Side-chain swaps in an antibody against a helix-hairpin-helix protein

The target, a helix-hairpin-helix domain-containing protein from a Pseudomonadota bacterium: MTSPNQLNHHSDAPISDRRPLIDLNTAAEHELAALTSVGPARIQALVHRRPFRSWDDVARVPGISPIIIARLKRSGAELLS

The starting antibody Fv: VH: EVQLVESGGGLVQPGGSLRLSCAASGFTIWFYDISWVRQAPGKGLEWVSVIQPLEFTSYADSVKGRFTISRHNSKNTLYLQMNSLRAEDTAVYYCARRDRVYLVWGQGTTVTVSS VL: DIVMTQSPSFLSASVGDRVTITCRASQGLNPNYDAWYQQKPGKAPKLLIYAATKLESGVPSRFSGSGSGTEFTLTISSLQPEDFATYYCQQRNRHQYITFGQGTKLEIK

Folding the sequences together gives this model.
Amino acid sequence: MTSPNQLNHHSDAPISDRRPLIDLNTAAEHELAALTSVGPARIQALVHRRPFRSWDDVARVPGISPIIIARLKRSGAELLS
Amino acid sequence: EVQLVESGGGLVQPGGSLRLSCAASGFTIWFYDISWVRQAPGKGLEWVSVIQPLEFTSYADSVKGRFTISRHNSKNTLYLQMNSLRAEDTAVYYCARRDRVYLVWGQGTTVTVSS
Amino acid sequence: DIVMTQSPSFLSASVGDRVTITCRASQGLNPNYDAWYQQKPGKAPKLLIYAATKLESGVPSRFSGSGSGTEFTLTISSLQPEDFATYYCQQRNRHQYITFGQGTKLEIK
């Protein structure tokens, strides 16, 4: 496993501007299931801890690491509400 | 309170180098997408670079290969290393964070590239 | 790459006027990434509208945003003296993270 500091350093990582956005504050559980790295336990933990006012709040959810946050954001998670 | 404070700007000759810093407070820099955006005198806003969680980076074509974005997570500070500077790099450089309801800009730091 | 074209580039208007600024994209865009900024001389840009229609906290209700697809608008329903500034639209780009319109300078008539 490469360290986070070496992963894709200086790379152009494209971000799709056409992906559906999934608001962590309002999305239904079946919508949350479309996100990378969230199974039923993480979905329940996210829903239980709503609302999120920042990504720092999301990071305080048990089982949500910085790596998980990066994966959530790349798969379409946002804080819109 | 979320704040971004840029520093490190100055006068530099073409071909020279300069390192900009952006000190962040009120949030954990590692969890966010943070960009450099510049504005040449009398001109519009131009996105320069972004760093995302897990150190994914992207650059505008005009700076690719010359500029490097990075951050120091324990210092909660973002950096832009600018090499091979050109006159057209003269601008105010802003640090900007994207969030749900807060697109937060710093006050900017001025880079002047002149003979 | 996505090109954002903002119109008009320059607008002269009087206090009390209704003004509309348009940002057109070279291809259809996700409205959730559309944003509008106000910038006064010597100051950093300030967020007005995000997600095409949502008003940022503390921004007066005379500002509104609309649009989807290739066209997004910022409207000021009754212009106030403090609204004379330069306005920028923003969108997310597939190969560049963010793209801005070229700006609209709004000056007093």

Antibody residues are marked heavy or light and numbered sequentially along each chain. All structures and binding effects here are model predictions, not experimental findings.

The site joined helical target residues, including Trp55, Asp56, Pro66 and Lys73, with loop residues such as Leu21, Glu78 and Leu79. Heavy CDR-H1 and CDR-H2 met the helices, while CDR-H3 and the light chain reached the loops. The starting design was the first running best.

For the heavy Y32H + R98K variant of round 1, predicted affinity rose. In CDR-H1, His32 kept the tyrosine's contact with target Trp55 and hydrogen bond to target Asp56, but gave up bonds to their backbone. In CDR-H3, Lys98 preserved the salt bridge to target Glu78, which light Tyr33 now also touched. Neither swap could be credited alone, and both were carried forward.

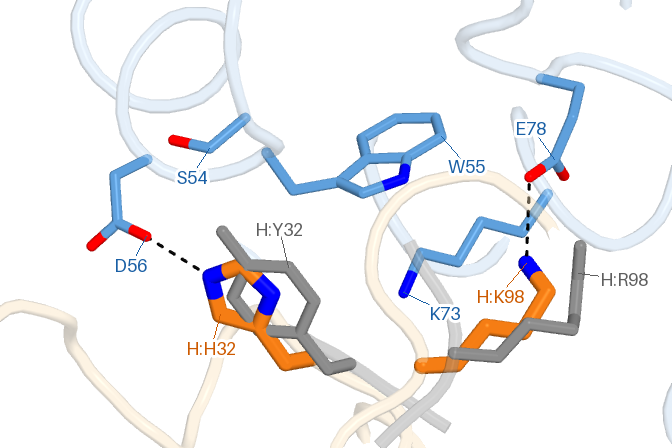
Heavy Y32H + R98K near target Trp55, Asp56 and Glu78, with old side chains gray, new ones orange and target residues blue. Only one of the repeated predictions is pictured each time, with dashes for its possible hydrogen bonds; the text goes by what most predictions agree on, which may be fewer bonds.

Given heavy R100N in round 2, the model expected diminished binding. The arginine had lain against target Leu79 and hydrogen-bonded to the backbone of target Ser81. Asparagine only grazed that loop, probably for lack of reach, and the pose moved. Heavy Arg100 stayed.

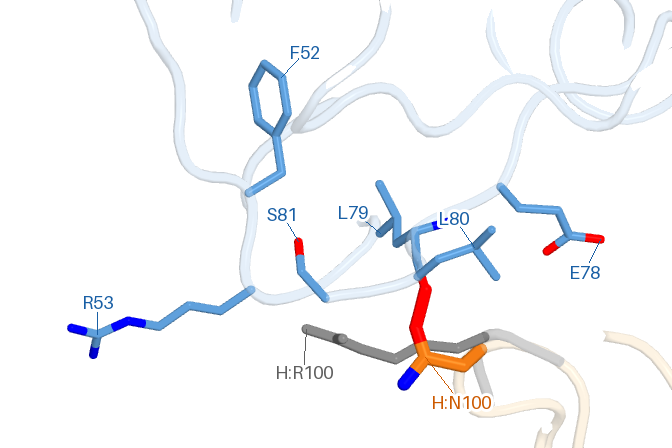
Heavy R100N beside target Glu78 through Ser81.

When heavy R100W + light R92Q was introduced in round 3, predicted binding declined sharply. Besides heavy Arg100, this removed a CDR-L3 arginine that had rested on target Ile15 and Asp17. The model could not place the antibody reliably, so the new contacts were unknown. Both swaps were dropped.

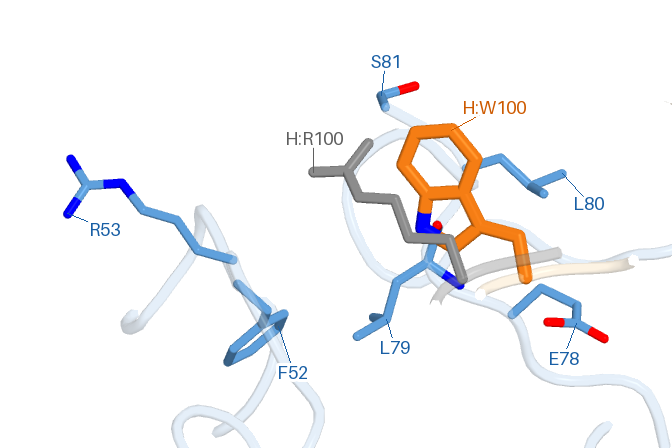
Heavy R100W with target Leu79, Leu80 and Ser81.

In round 4, heavy E55Q + light N93L seemed to bind about as strongly as the running best in the model. The old residues had brushed target Asn8 and Asp17, and the new ones brushed target Gln6 and Ile15 in a shifted pose. Such marginal contacts probably offered little either way, and the pair was not kept.

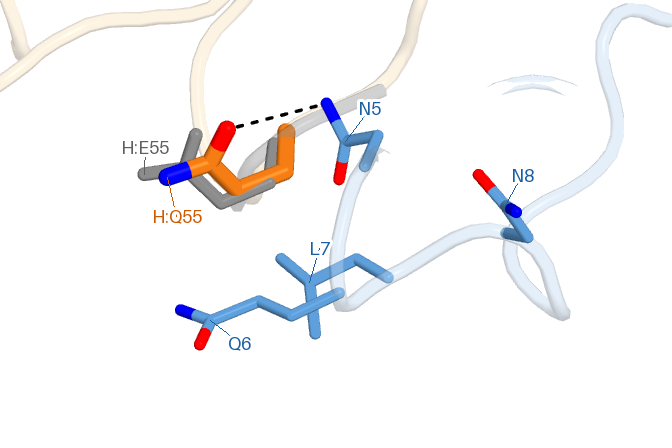
Heavy E55Q near target Gln6 and Asn8.

For light Y33R in round 5, predicted affinity fell. This CDR-L1 tyrosine had touched target Leu21 and Glu78 and hydrogen-bonded to the latter. Arginine kept only the leucine contact, forming no salt bridge despite its charge. The pose moved and neighboring light Asn32 and two heavy residues lost contacts, suggesting a wider disturbance. The tyrosine remained.

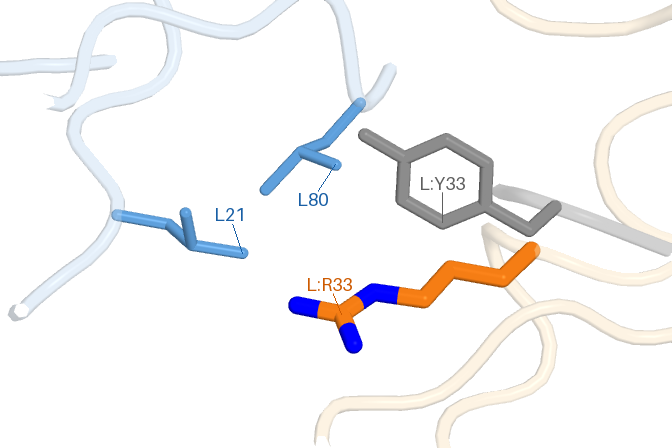
Light Y33R near target Leu21 and Leu80, with the old binder laid onto the new pose.

Given heavy F31Y in round 6, the model expected improved binding. Tyrosine retained the phenylalanine's contacts with target Ala59, Pro66 and Ile69 and its backbone hydrogen bond to target Lys73, and also reached target Asp56. A ring with a polar tip plausibly suited this hydrophobic patch with an acidic edge, although no new hydrogen bond appeared. The swap joined the running best.

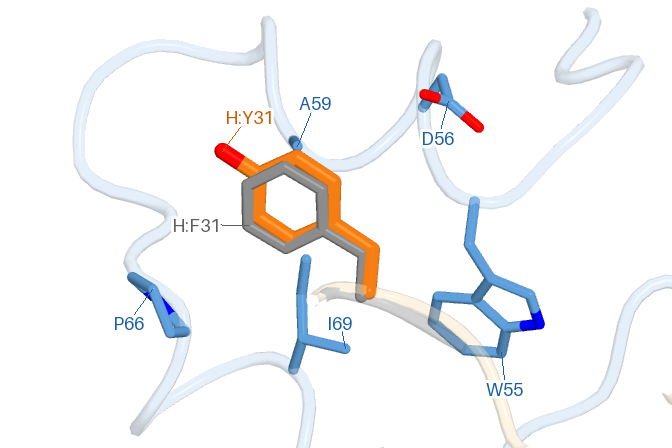
Heavy F31Y among target Trp55, Asp56, Ala59, Pro66 and Ile69.

With heavy D99L + light N32L in round 7, predicted binding declined. Heavy Asp99 had lacked a stable partner, and its replacement only skimmed target Arg53. Light Leu32 added target Leu80 to the asparagine's contact with target Leu21. The extra hydrophobic contact left the decline unexplained, and both swaps were discarded.

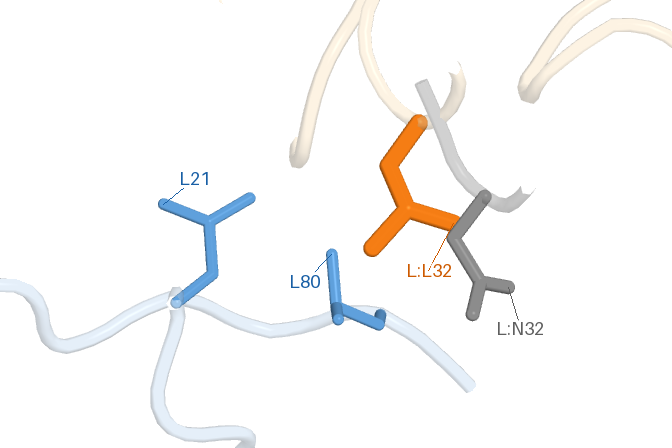
Light N32L beside target Leu21 and Leu80.

In round 8, heavy D99L + V101G appeared to bind less strongly in the model. Heavy Leu99 met target Ser54, but glycine gave up the valine's contact with target Glu78, and heavy Arg100 lost its bond to target Ser81. Glycine may have loosened CDR-H3. The running best was unchanged.

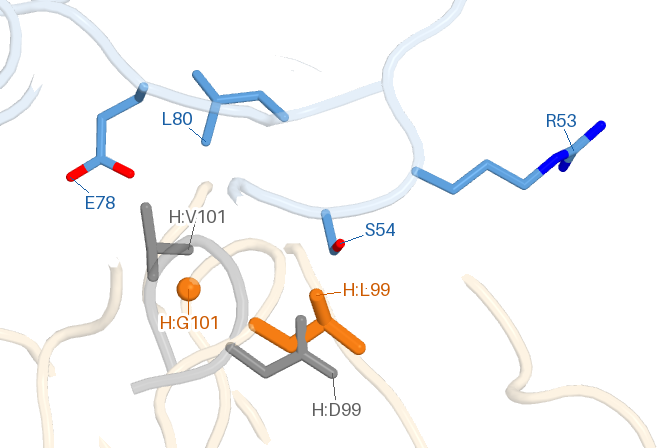
Heavy D99L + V101G near target Arg53, Ser54, Glu78 and Leu80.

For heavy W30I + E55D in round 9, predicted affinity rose. The tryptophan had leaned on target Pro66, which the smaller isoleucine hardly reached. Neither acid at heavy position 55 held a lasting contact, and light Arg92 left target Ile15. The contacts did not explain the gain, but both swaps were carried forward.

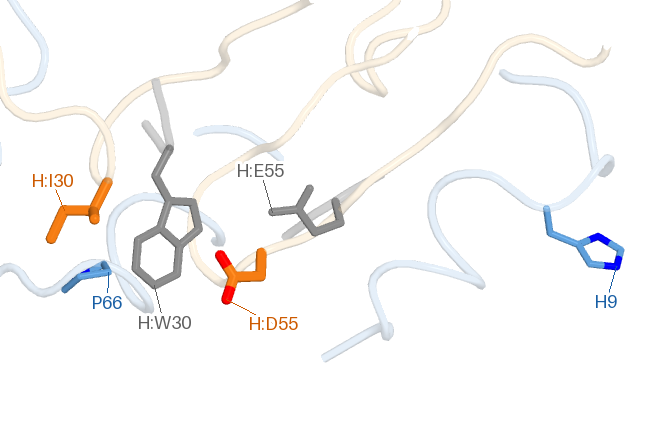
Heavy W30I + E55D with target His9 and Pro66.

Given heavy Q52R + D99L in round 10, the model expected essentially unaltered binding. Where the CDR-H2 glutamine had been unengaged, arginine formed a salt bridge with target Asp12. Heavy Leu99 met target Ser54, and light Arg92 paired with target Glu78 as the pose shifted. Exposed salt bridges often barely repay the cost of shedding water, which may have applied here. Neither swap was kept.

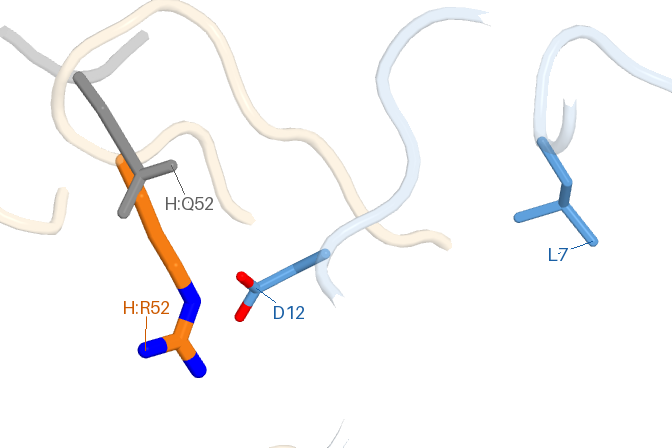
Heavy Q52R near target Leu7 and Asp12.

When heavy T28N + light Y33L was introduced in round 11, predicted binding held steady. Heavy Asn28 bonded to target Asp56 only through its backbone, losing the threonine's side-chain bond. Light Leu33 kept target Leu21 but released target Glu78, which light Arg92 picked up in a shifted pose. The tyrosine's hydrogen bond thus looked dispensable, and round 5 may have reflected arginine's poor fit beside a hydrophobic residue. The pair was set aside.

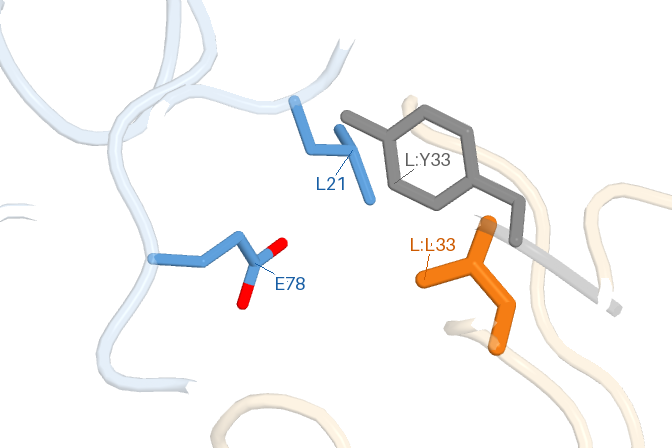
Light Y33L beside target Leu21 and Glu78.

In round 12, heavy D99L alone seemed to match the running best in predicted binding and was not adopted. The aspartate had grazed target Arg53, and leucine grazed that residue and target Ser54 as the pose moved. This neutrality pointed to light N32L and heavy V101G as the likelier liabilities in rounds 7 and 8, though the running best had since changed.

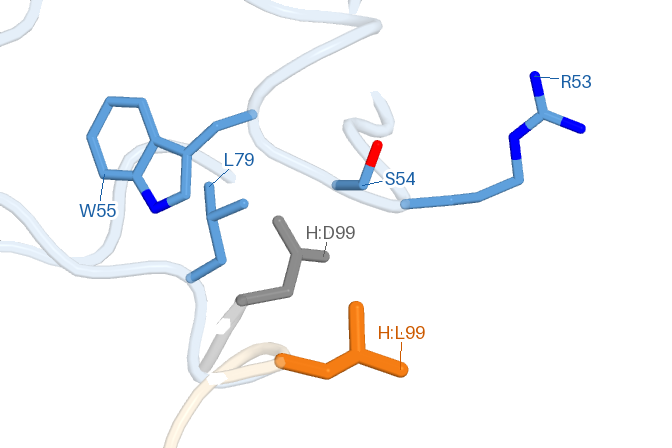
Heavy D99L near target Arg53 and Ser54.

For heavy D33A + K98R in round 13, predicted affinity fell steeply. Alanine erased the aspartate's salt bridge to target Lys73. Heavy Arg98 still paired with target Glu78 but sat close to that positively charged lysine. The pose changed, and heavy Phe56 left target Arg74. Arginine had coexisted with heavy Asp33 at the start, so removing the acid may have left two positive charges unbalanced. Both swaps were rejected.

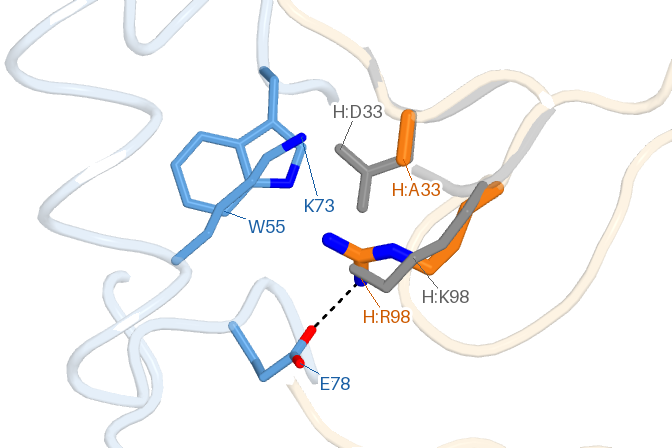
Heavy D33A + K98R with target Trp55, Lys73 and Glu78.

Given heavy F27T + D99N in round 14, the model expected little change in binding. Heavy Thr27 hydrogen-bonded to target Asp56, which the phenylalanine had only brushed, and heavy Arg97 gained a salt bridge there. However, heavy Thr28 lost a bond and heavy Tyr31 a contact with the same aspartate, so partners were apparently just exchanged. Heavy Asn99 remained peripheral, and neither swap was retained.

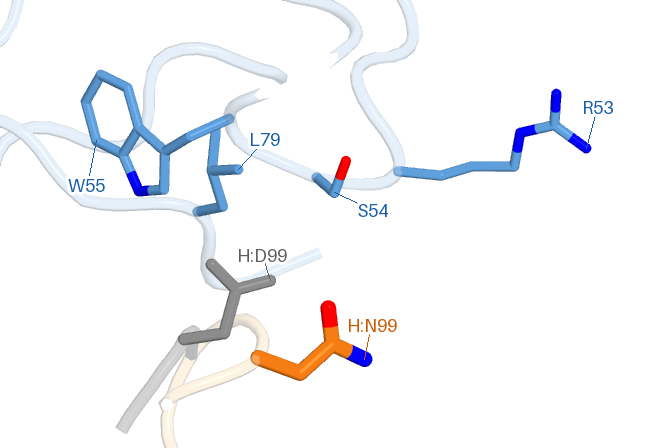
Heavy D99N near target Arg53 and Ser54.

With heavy Q52M + F56V in round 15, predicted binding held steady. Methionine, like the glutamine, found no consistent partner, while valine gave up the phenylalanine's contact with target Arg74 and the pose shifted. Aromatic rings can pair well with arginine, but this contact apparently contributed little. The running best stood.

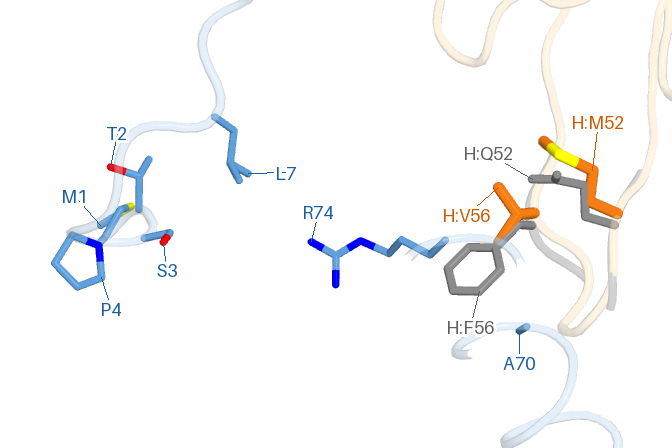
Heavy Q52M + F56V near target Leu7, Ala70 and Arg74.

In round 16, heavy F27Y + F56M appeared about as strong as the running best in the model. Heavy Tyr27 stayed at the fringe of target Asp56, and heavy Met56 only skimmed target Arg74 in a shifted pose. This again suggested that the ring at heavy position 56 was optional. The swaps were not kept.

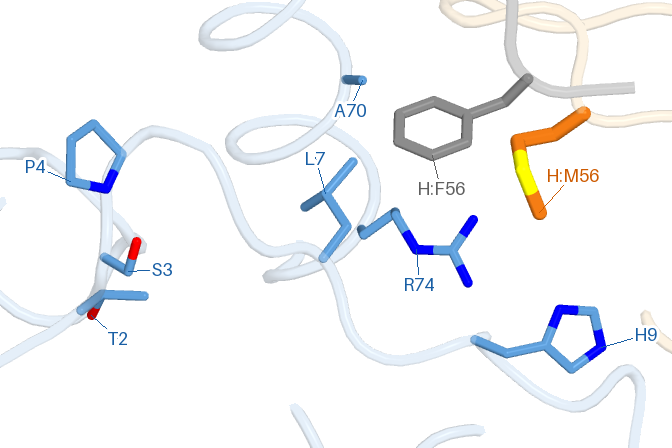
Heavy F56M near target Ala70 and Arg74.

For heavy S58D + light Q27R in round 17, predicted affinity stayed level. Neither original residue had held the target steadily. The pose moved, but heavy Asp58 found no partner and light Arg27 merely brushed target Asp12. These charges probably lay too far out to matter and were left behind.

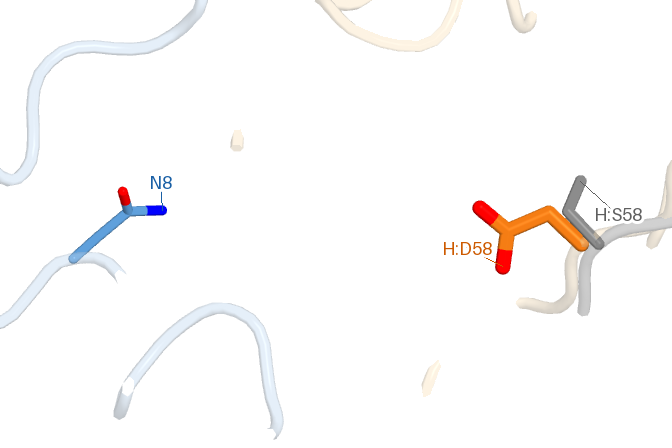
Heavy S58D with target Asn8.

The best design overall came from round 9 and carried heavy W30I + F31Y + Y32H + E55D + R98K. It was predicted to bind far better than the start, with a confidently modelled interface.

Its sequence: VH: EVQLVESGGGLVQPGGSLRLSCAASGFTIIYHDISWVRQAPGKGLEWVSVIQPLDFTSYADSVKGRFTISRHNSKNTLYLQMNSLRAEDTAVYYCARKDRVYLVWGQGTTVTVSS VL: DIVMTQSPSFLSASVGDRVTITCRASQGLNPNYDAWYQQKPGKAPKLLIYAATKLESGVPSRFSGSGSGTEFTLTISSLQPEDFATYYCQQRNRHQYITFGQGTKLEIK

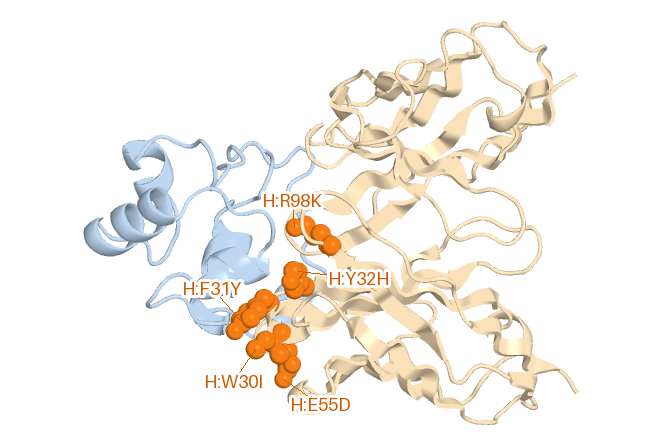
The whole final complex, target pale blue and binder pale orange, with side chains that differ from the start as orange spheres.

Against this target, the predictions favor tyrosine at heavy position 31 on the patch around target Ala59, Pro66 and Ile69, with heavy His32 hydrogen-bonding to target Asp56. They favor heavy Asp33 opposite target Lys73, heavy Lys98 opposite target Glu78, and the long heavy Arg100 along target Leu79 and Ser81. Heavy Pro53 and Leu54, never varied, cover target Ala70, and light position 33 suits tyrosine or perhaps leucine against target Leu21. They disfavor replacing heavy Arg100 or putting arginine at light position 33 and, on evidence from paired swaps, removing heavy Asp33, placing glycine at heavy position 101 or leucine at light position 32. Extra charges and contacts around the rim offer little predicted gain.